# Substitutions in a minibinder against toxin YoeB

The target is toxin YoeB from Flavobacteriaceae.

Target sequence: MAQLKILWTETAILQRNYIFEYWIERNKSNTYAKKLNQKIKERTELLKQNPELGKKTEFKNTRAVSLGHYSILYQNYHSKIIISGF

Starting binder sequence: MKVEEAIRLIEEAKRAIERVSASEFREIMRLLNAATRTYLEVLRRVRSEEDRERLTEAYPAAFEAFRVKLAAN

Computed backbone of the complex, before any changes:
Amino acid sequence: MAQLKILWTETAILQRNYIFEYWIERNKSNTYAKKLNQKIKERTELLKQNPELGKKTEFKNTRAVSLGHYSILYQNYHSKIIISGF
Amino acid sequence: MKVEEAIRLIEEAKRAIERVSASEFREIMRLLNAATRTYLEVLRRVRSEEDRERLTEAYPAAFEAFRVKLAAN
Repeated sequence: MAQLKILWTETAILQRNYIFEYWIERNKSNTYAKKLNQKIKERTELLKQNPELGKKTEFKNTRAVSLGHYSILYQNYHSKIIISGF
Repeated sequence: MKVEEAIRLIEEAKRAIERVSASEFREIMRLLNAATRTYLEVLRRVRSEEDRERLTEAYPAAFEAFRVKLAAN
């Protein structure tokens, strides 16, 4: 069974990086950013194995998996997982 | 900015992230932001498939350096 490739859209990159910066600045530490990073890695690996894991959303061809207070919005397109929102 | 210069700047940011102490997380974040801005600005204008491939290899490598540095603390 082939693993899917993960691609991040421009919007998703900016959203992800903003959240990392927000928690680093708020906590004056990387403790939560480190934890968040681990959760993102864990979720994206699960999506590579099972792209149907997320719940369907109101957006066309877009599913969501939860990540604490955040969600990863993604599409499965041509053997790729396209992360379109965070 | 030209693609060659953008790739060089992204790779320099990657190397800077690798050298900076893990305790310097604000600097690490600043370096990632610089690499990200460079990547996204140039990616919108790139026309060559070869150059697009180089960009889409270089930026994830810089983000990987950021991720590894975060974990090292």

All structures and binding effects described here are computed, not measured, and remain predictions however plausible they seem.

## Design 1: F25A

Phe25, in the binder's second helix, rests against target Ile24, Lys28, Ser29 and Asn30. With alanine in its place, predicted affinity rises, and this design becomes the current lead.

Ala25 only grazes Ile24 and Asn30. Elsewhere, binder Tyr59 gains a hydrogen bond to target Arg16, and binder Arg67 settles against target Lys41. Removing a bulky ring from a largely polar patch may let the rest of the binder seat better.

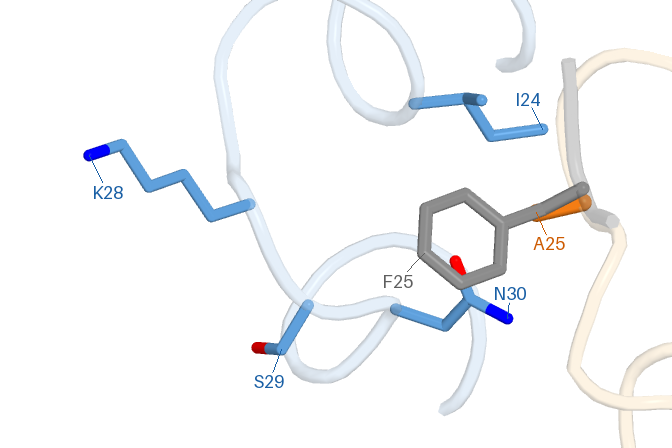
F25A beside target Ile24, Lys28, Ser29 and Asn30, with the old side chain gray, the new one orange and target residues blue. Dashes in these pictures mark polar contacts in a single prediction; the text counts only contacts that most of the models share.

## Design 2: R44Q and F63L

Binder Arg44, in helix 2, forms a salt bridge with target Glu10, while Phe63, in helix 3, lies against target Arg16 and Phe20. Together, the substitutions are expected to reduce affinity greatly, and neither is kept.

No reliable bound arrangement emerges. Glutamine lacks the charge for the salt bridge and leucine offers less surface than phenylalanine, but their effects cannot be separated.

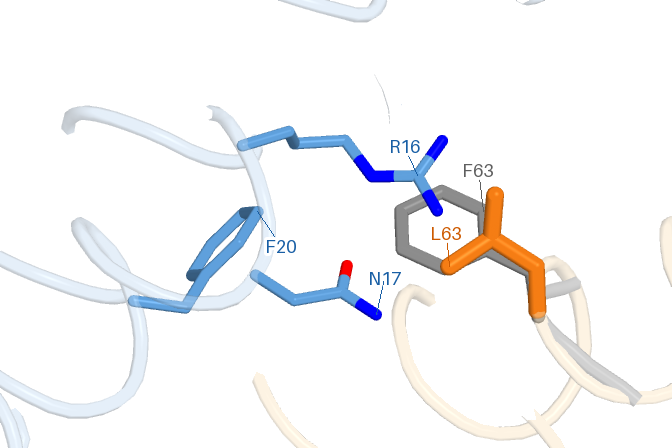
F63L overlaid on the earlier design's pose, with target Arg16, Asn17 and Phe20.

## Design 3: F66V

Phe66, in binder helix 3, contacts target Phe20. Predicted affinity falls sharply with valine, so the current lead stands.

The variant cannot be placed on the target with confidence. Valine is probably too short to replace the contact between aromatic rings, and its β-branched shape is less suited to a helix.

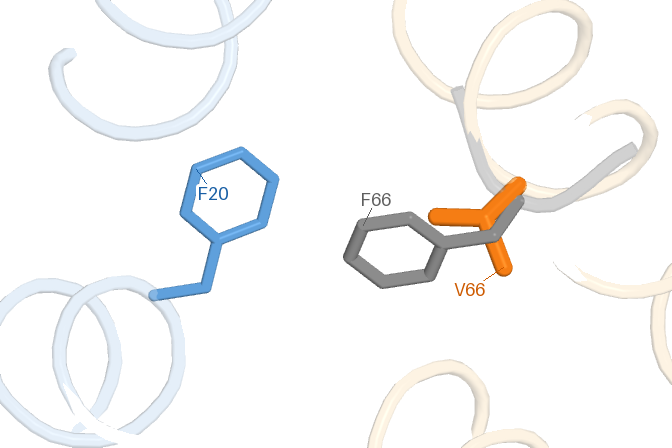
F66V with target Phe20.

## Design 4: R67H

Arg67, in binder helix 3, touches target Asn37 and Lys41 and has a backbone hydrogen bond with Asn37. Histidine here is expected to enhance affinity, and R67H joins F25A in the current lead.

His67 keeps these contacts and adds a hydrogen bond to Asn37. Binder Glu64 gains a salt bridge with Lys41, binder Arg26 bonds to the backbone of target Glu25, and binder Asn73 nestles against target Lys34. Binder Asn33 and Tyr59 lose hydrogen bonds to target Glu21 and Asn17, respectively. The likely benefit is that a mostly neutral side chain engages Asn37 without the repulsion between arginine and Lys41.

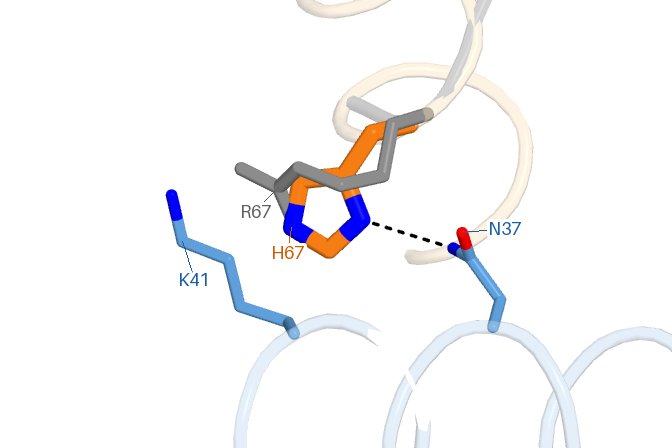
R67H with target Asn37 and Lys41.

## Design 5: N73E

Asn73, in the binder's terminal loop, touches target Asn30 and Lys34, with a hydrogen bond to the former and a backbone hydrogen bond with the latter. Predicted affinity falls with glutamate, which is not retained.

Glu73 forms a salt bridge with Lys34 but gives up those hydrogen bonds and the Asn30 contact. Binder Arg26 also loses its bond to the target Glu25 backbone. An exposed charge pair apparently does not repay the loss of the amide's interactions.

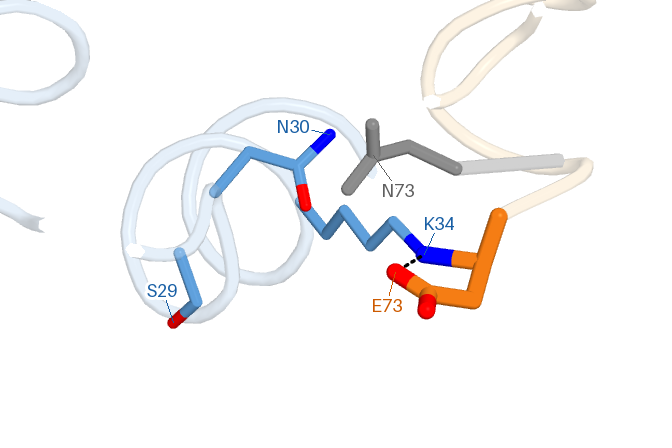
N73E with target Ser29, Asn30 and Lys34.

## Design 6: E18Q

Glu18, in binder helix 1, has no persistent contact with the target. Glutamine leaves predicted affinity essentially unchanged and is not carried forward. Gln18 also stays off the interface, which probably explains why the charge matters little.

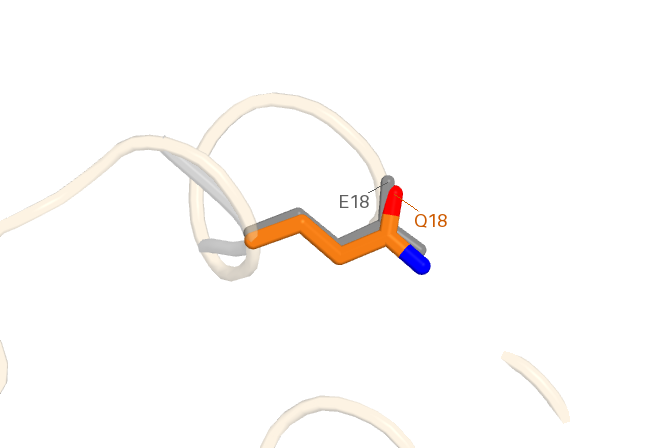
E18Q, with no target residue near enough to draw.

## Design 7: F66V

Valine again replaces binder Phe66, the partner of target Phe20, now in a lead carrying His67. Predicted affinity falls steeply, and Phe66 stays. Once more the complex cannot be modelled reliably, suggesting that the neighboring histidine does not compensate for the missing ring.

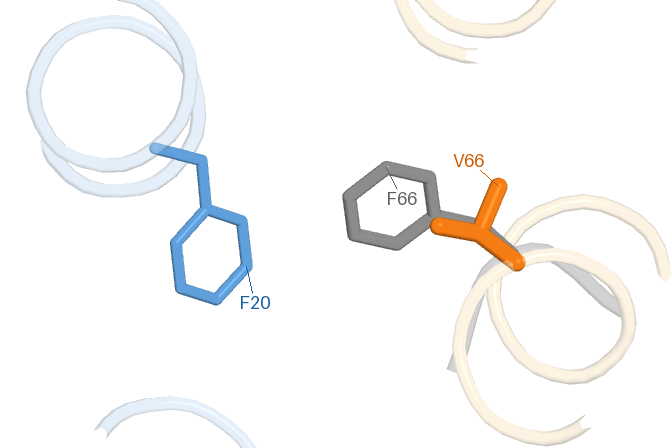
F66V next to target Phe20.

## Design 8: M29I and F63W

Met29, in binder helix 2, stretches across target Asn17, Phe20, Glu21 and Ile24, and binder Phe63 meets target Arg16 and Phe20. This pair of substitutions is expected to reduce affinity and is discarded.

Trp63 preserves the contacts of phenylalanine, whereas Ile29 reaches only Glu21 and Ile24. Losing methionine's long, flexible reach is a plausible cause, although this design does not isolate it.

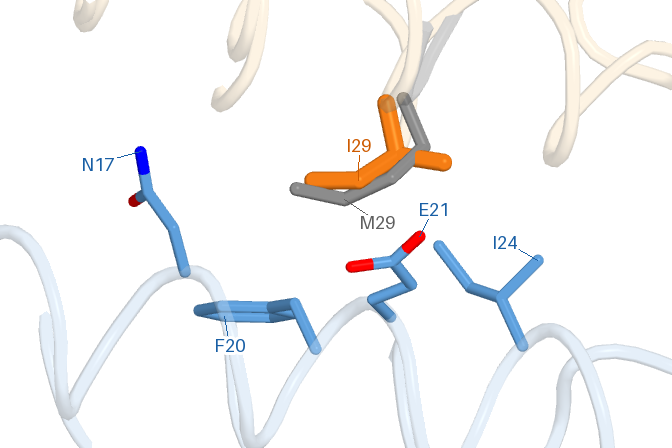
M29I with target Asn17, Phe20, Glu21 and Ile24.

## Design 9: R26Y

Arg26, in binder helix 2, donates a hydrogen bond to the backbone of target Glu25. With tyrosine, predicted affinity falls a long way, and the current lead is unchanged.

Tyr26 leans on Glu25 without that bond, while binder Leu70 picks up contact with target Asn30. A flexible, positive side chain probably suits this acidic site better than an aromatic ring, though the contacts alone hardly explain the size of the loss.

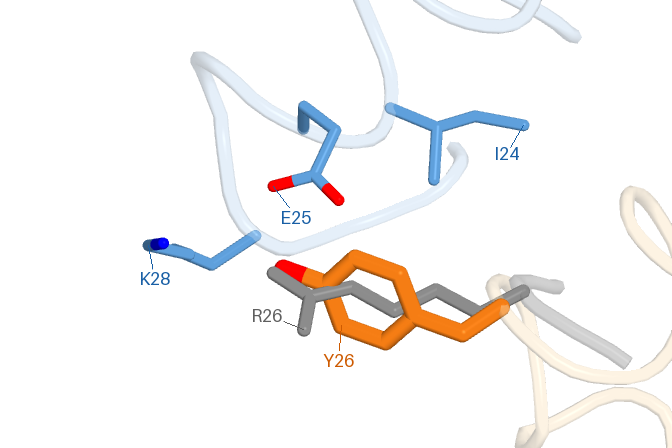
R26Y with target Ile24, Glu25 and Lys28.

## Design 10: E11Q and H67Q

Glu11, in binder helix 1, makes no lasting target contact. Binder His67 hydrogen-bonds to target Asn37 and touches both it and Lys41. Predicted affinity rises with the two glutamines, and both enter the current lead.

Gln11 remains off the interface. Gln67 keeps the Asn37 interactions but leaves Lys41, and binder Glu64 and Arg26 lose their respective links to target Lys41 and the Glu25 backbone. An amide may pair well with Asn37, but the contacts do not explain the gain, and neither substitution can be credited alone.

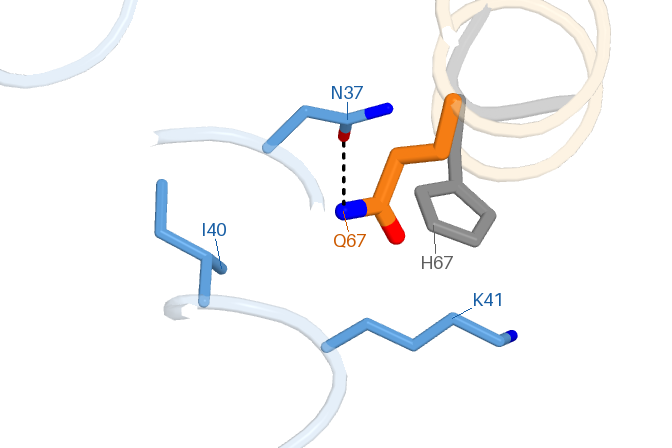
H67Q with target Asn37, Ile40 and Lys41.

## Design 11: F63W

Binder Phe63, which lies against target Arg16 and Phe20, now becomes tryptophan on its own. Predicted affinity is about the same, and the current lead keeps phenylalanine.

Trp63 touches the same residues, and binder Arg26 regains its bond to the target Glu25 backbone. The site seems to accept either aromatic side chain, pointing to M29I as the likelier liability in design 8, although the lead has since changed.

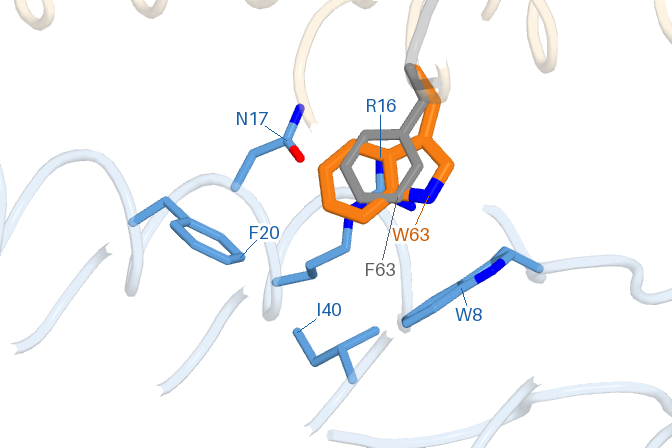
F63W with target Trp8, Arg16, Asn17, Phe20 and Ile40.

## Design 12: L70Q

Leu70, in binder helix 3, sits among target Phe20, Ala33, Lys34 and Asn37. Glutamine is expected to reduce affinity severely and is rejected.

Gln70 loses these contacts and merely brushes target Gln38, while binder Asn73 no longer rests against Lys34. A polar amide is probably a poor match for the nonpolar surface of Phe20 and Ala33.

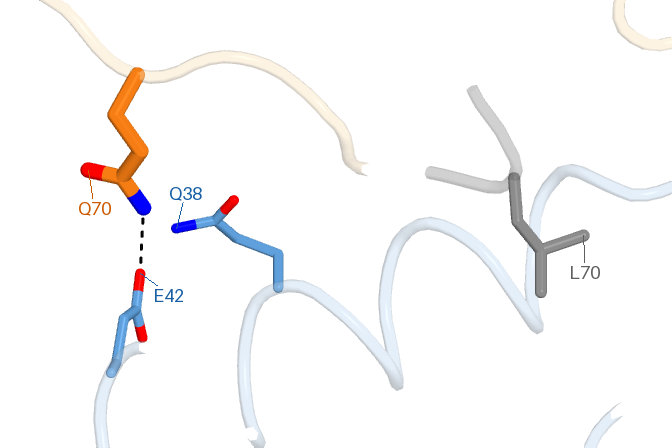
L70Q with target Gln38 and Glu42, the old binder overlaid on the new pose.

## Design 13: Q67S

Binder Gln67 lies along target Asn37, with side-chain and backbone hydrogen bonding. Predicted affinity falls when it is shortened to serine, so glutamine remains.

Ser67 hydrogen-bonds to target Asn37 and Lys41 but loses the close packing and the backbone bond. Among other shifts, binder Leu70 leaves target Phe20, and binder Arg26 approaches the like charge of target Lys28. Hydrogen bonding alone seems insufficient when the side chain is too small to fill the space.

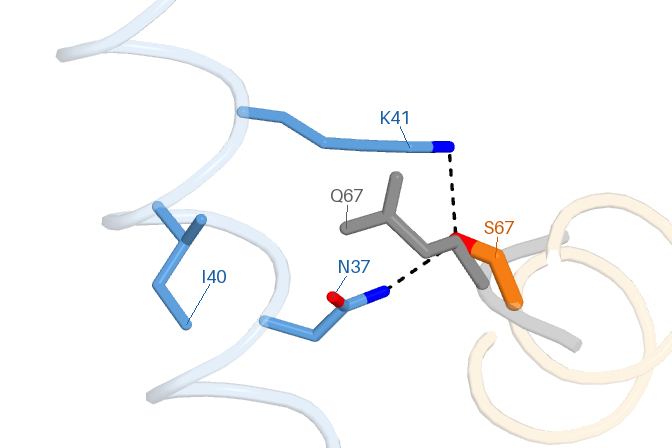
Q67S with target Asn37, Ile40 and Lys41.

## Design 14: A13L

Ala13, in binder helix 1, does not consistently touch the target. Leucine is expected to have little effect on affinity and is not adopted. Leu13 finds no stable partner on the target either, so its extra hydrophobic surface presumably goes unused.

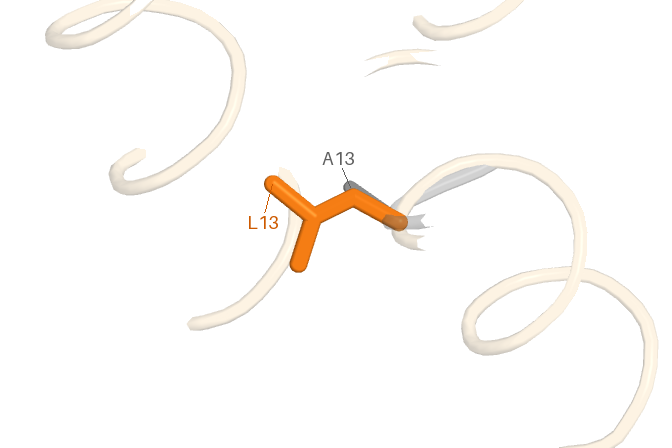
A13L, with no target residue within drawing distance.

## Design 15: L32R

Leu32, in binder helix 2, makes only glancing contact with target Asn17. On substitution with arginine, predicted affinity falls drastically, and leucine is retained.

The variant has no dependable binding geometry, so the cause is uncertain. A long, charged side chain may not fit so close to the interface, or it may disturb the packing of the binder's own helices.

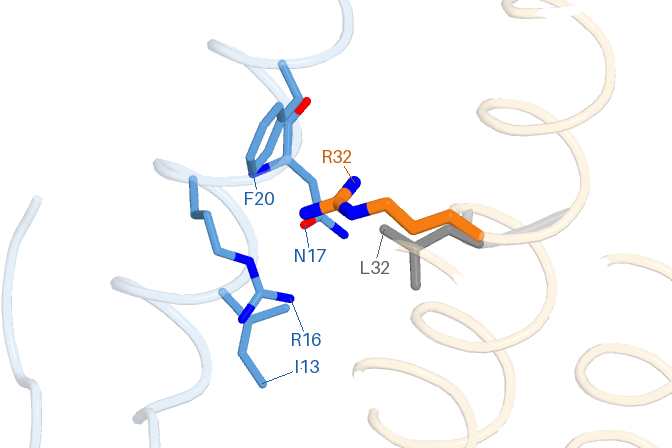
L32R overlaid on the earlier design's pose, with target Ile13, Arg16, Asn17 and Phe20.

## Design 16: Q67T

Threonine replaces binder Gln67, the hydrogen-bonding partner of target Asn37. The change is expected to reduce affinity greatly, and the current lead stands.

Thr67 still touches Asn37 but forms no hydrogen bond with it. Binder Leu70 loses target Ala33 and Lys34, and binder Tyr59 switches its hydrogen bond from target Arg16 to Asn17. Short, branched threonine may hold its hydroxyl in an unsuitable position, which would fit a larger penalty than with serine.

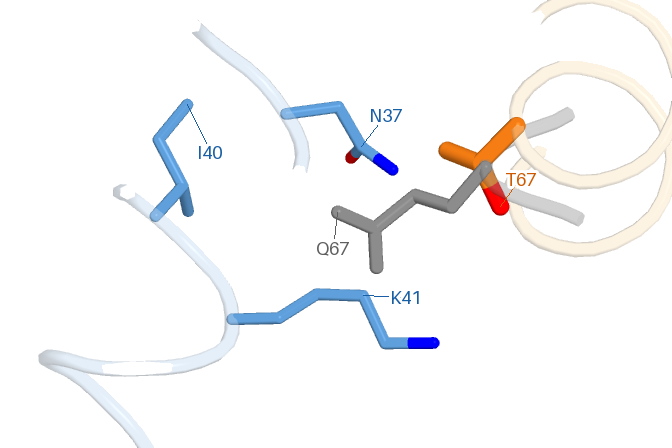
Q67T with target Asn37, Ile40 and Lys41.

## Design 17: F66Q

Binder Phe66, in contact with target Phe20, becomes glutamine. Predicted affinity falls far below that of the current lead, and the substitution is dropped.

Gln66 only skims target Phe20 and Asn37. Binder Phe63 loses Phe20, Gln67 loses a hydrogen bond to Asn37, and Leu70 loses target Ala33, although binder Asn33 gains a bond to target Asn17. Taken with the valine designs, this suggests that the large nonpolar ring helps seat helix 3.

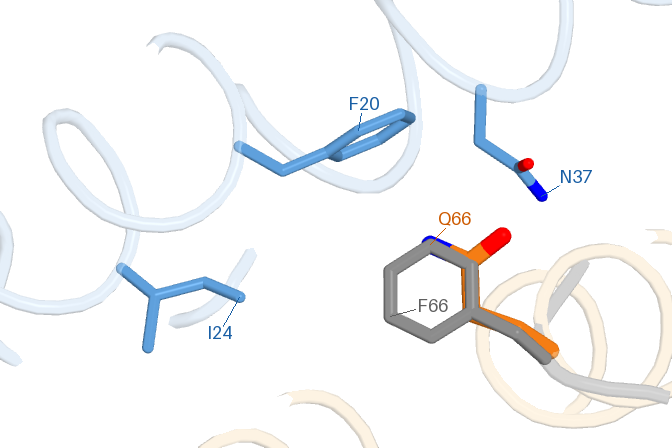
F66Q with target Phe20, Ile24 and Asn37.

## Design 18: N33R

Asn33, in binder helix 2, lightly contacts target Asn17 and Glu21. Predicted affinity holds roughly level with arginine, which is not carried forward.

Arg33 forms a salt bridge with Glu21, and binder Arg26 recovers its bond to the target Glu25 backbone. The cost of desolvating and ordering a long charged side chain may cancel the new attraction.

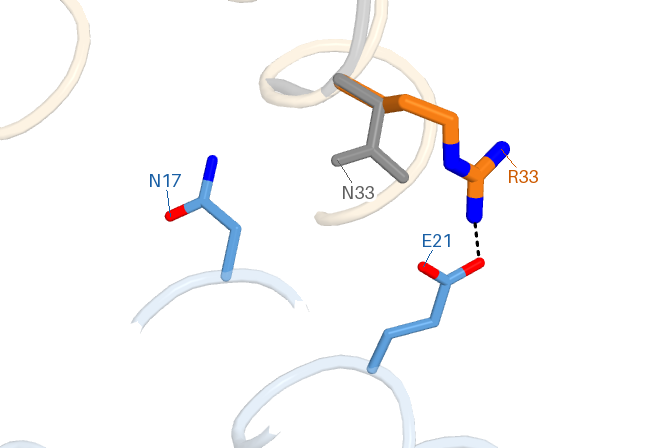
N33R with target Asn17 and Glu21.

## Design 19: Y59S and F63W

In binder helix 3, Tyr59 touches target Ile13 and hydrogen-bonds to target Arg16, while Phe63 contacts target Arg16 and Phe20. The pair is expected to leave affinity much as it is, and the current lead is kept.

Ser59 disengages from the target, while Trp63 maintains the existing contacts. Binder Leu32 and Phe66 gain packing against target Asn17 and Ile24, respectively, and binder Asn73 loses it against target Asn30. These changes may balance, or Tyr59 may contribute little.

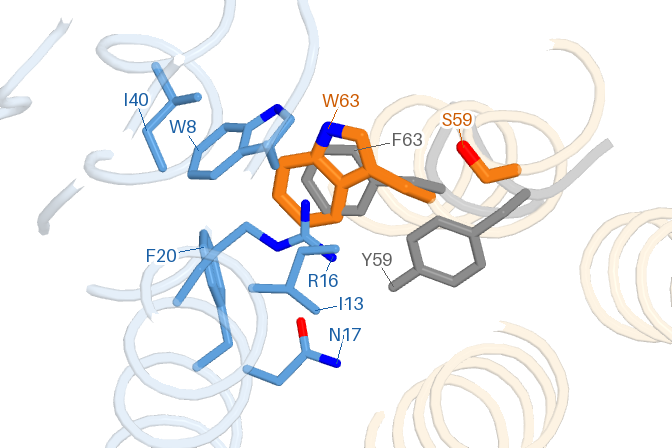
F63W and Y59S with target Trp8, Ile13, Arg16, Asn17, Phe20 and Ile40.

## Final design: E11Q, F25A and R67Q

Design 10 is the best overall, with a confidently modelled interface and a predicted affinity far above that of the starting binder.

Final binder sequence: MKVEEAIRLIQEAKRAIERVSASEAREIMRLLNAATRTYLEVLRRVRSEEDRERLTEAYPAAFEAFQVKLAAN

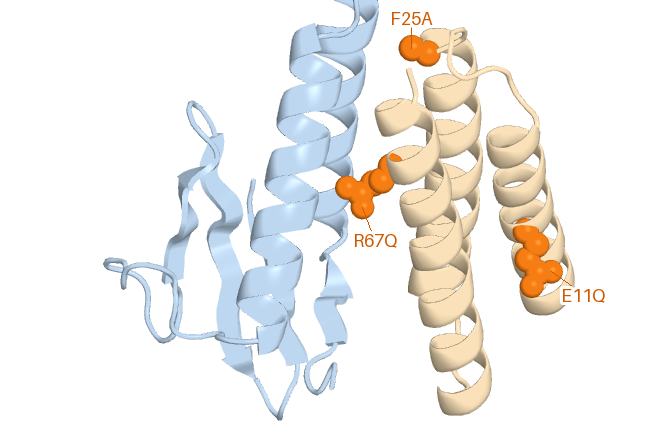
The final complex, with the target pale blue, the binder pale orange and side chains that differ from the start as orange spheres.

The predictions favor a hydrophobic cluster around target Phe20, supplied by binder helices 2 and 3. It consists of a long, flexible methionine at position 29, phenylalanine or tryptophan at 63, phenylalanine at 66 and leucine at 70. Binder Tyr39 and Leu40 extend the nonpolar contact to target Ile13, although neither is varied here.

Around this cluster, the predictions favor a small residue at binder position 25, arginine at 26 for a salt bridge with target Glu25, and asparagine at 73 for target Asn30 and Lys34. Position 67 does best with a neutral side chain, such as glutamine or histidine, that both lies against target Asn37 and hydrogen-bonds to it. Binder Thr36 and Arg44 pair with target Asn17 and Glu10, but their individual contributions are untested.

The changes to avoid in the binder, on these predictions, are valine or glutamine at 66, glutamine at 70, arginine at 32, tyrosine at 26, glutamate at 73, and short or positively charged side chains at 67. The single substitutions in helix 1 bring no expected benefit, and a new salt bridge does not by itself ensure that predicted affinity rises.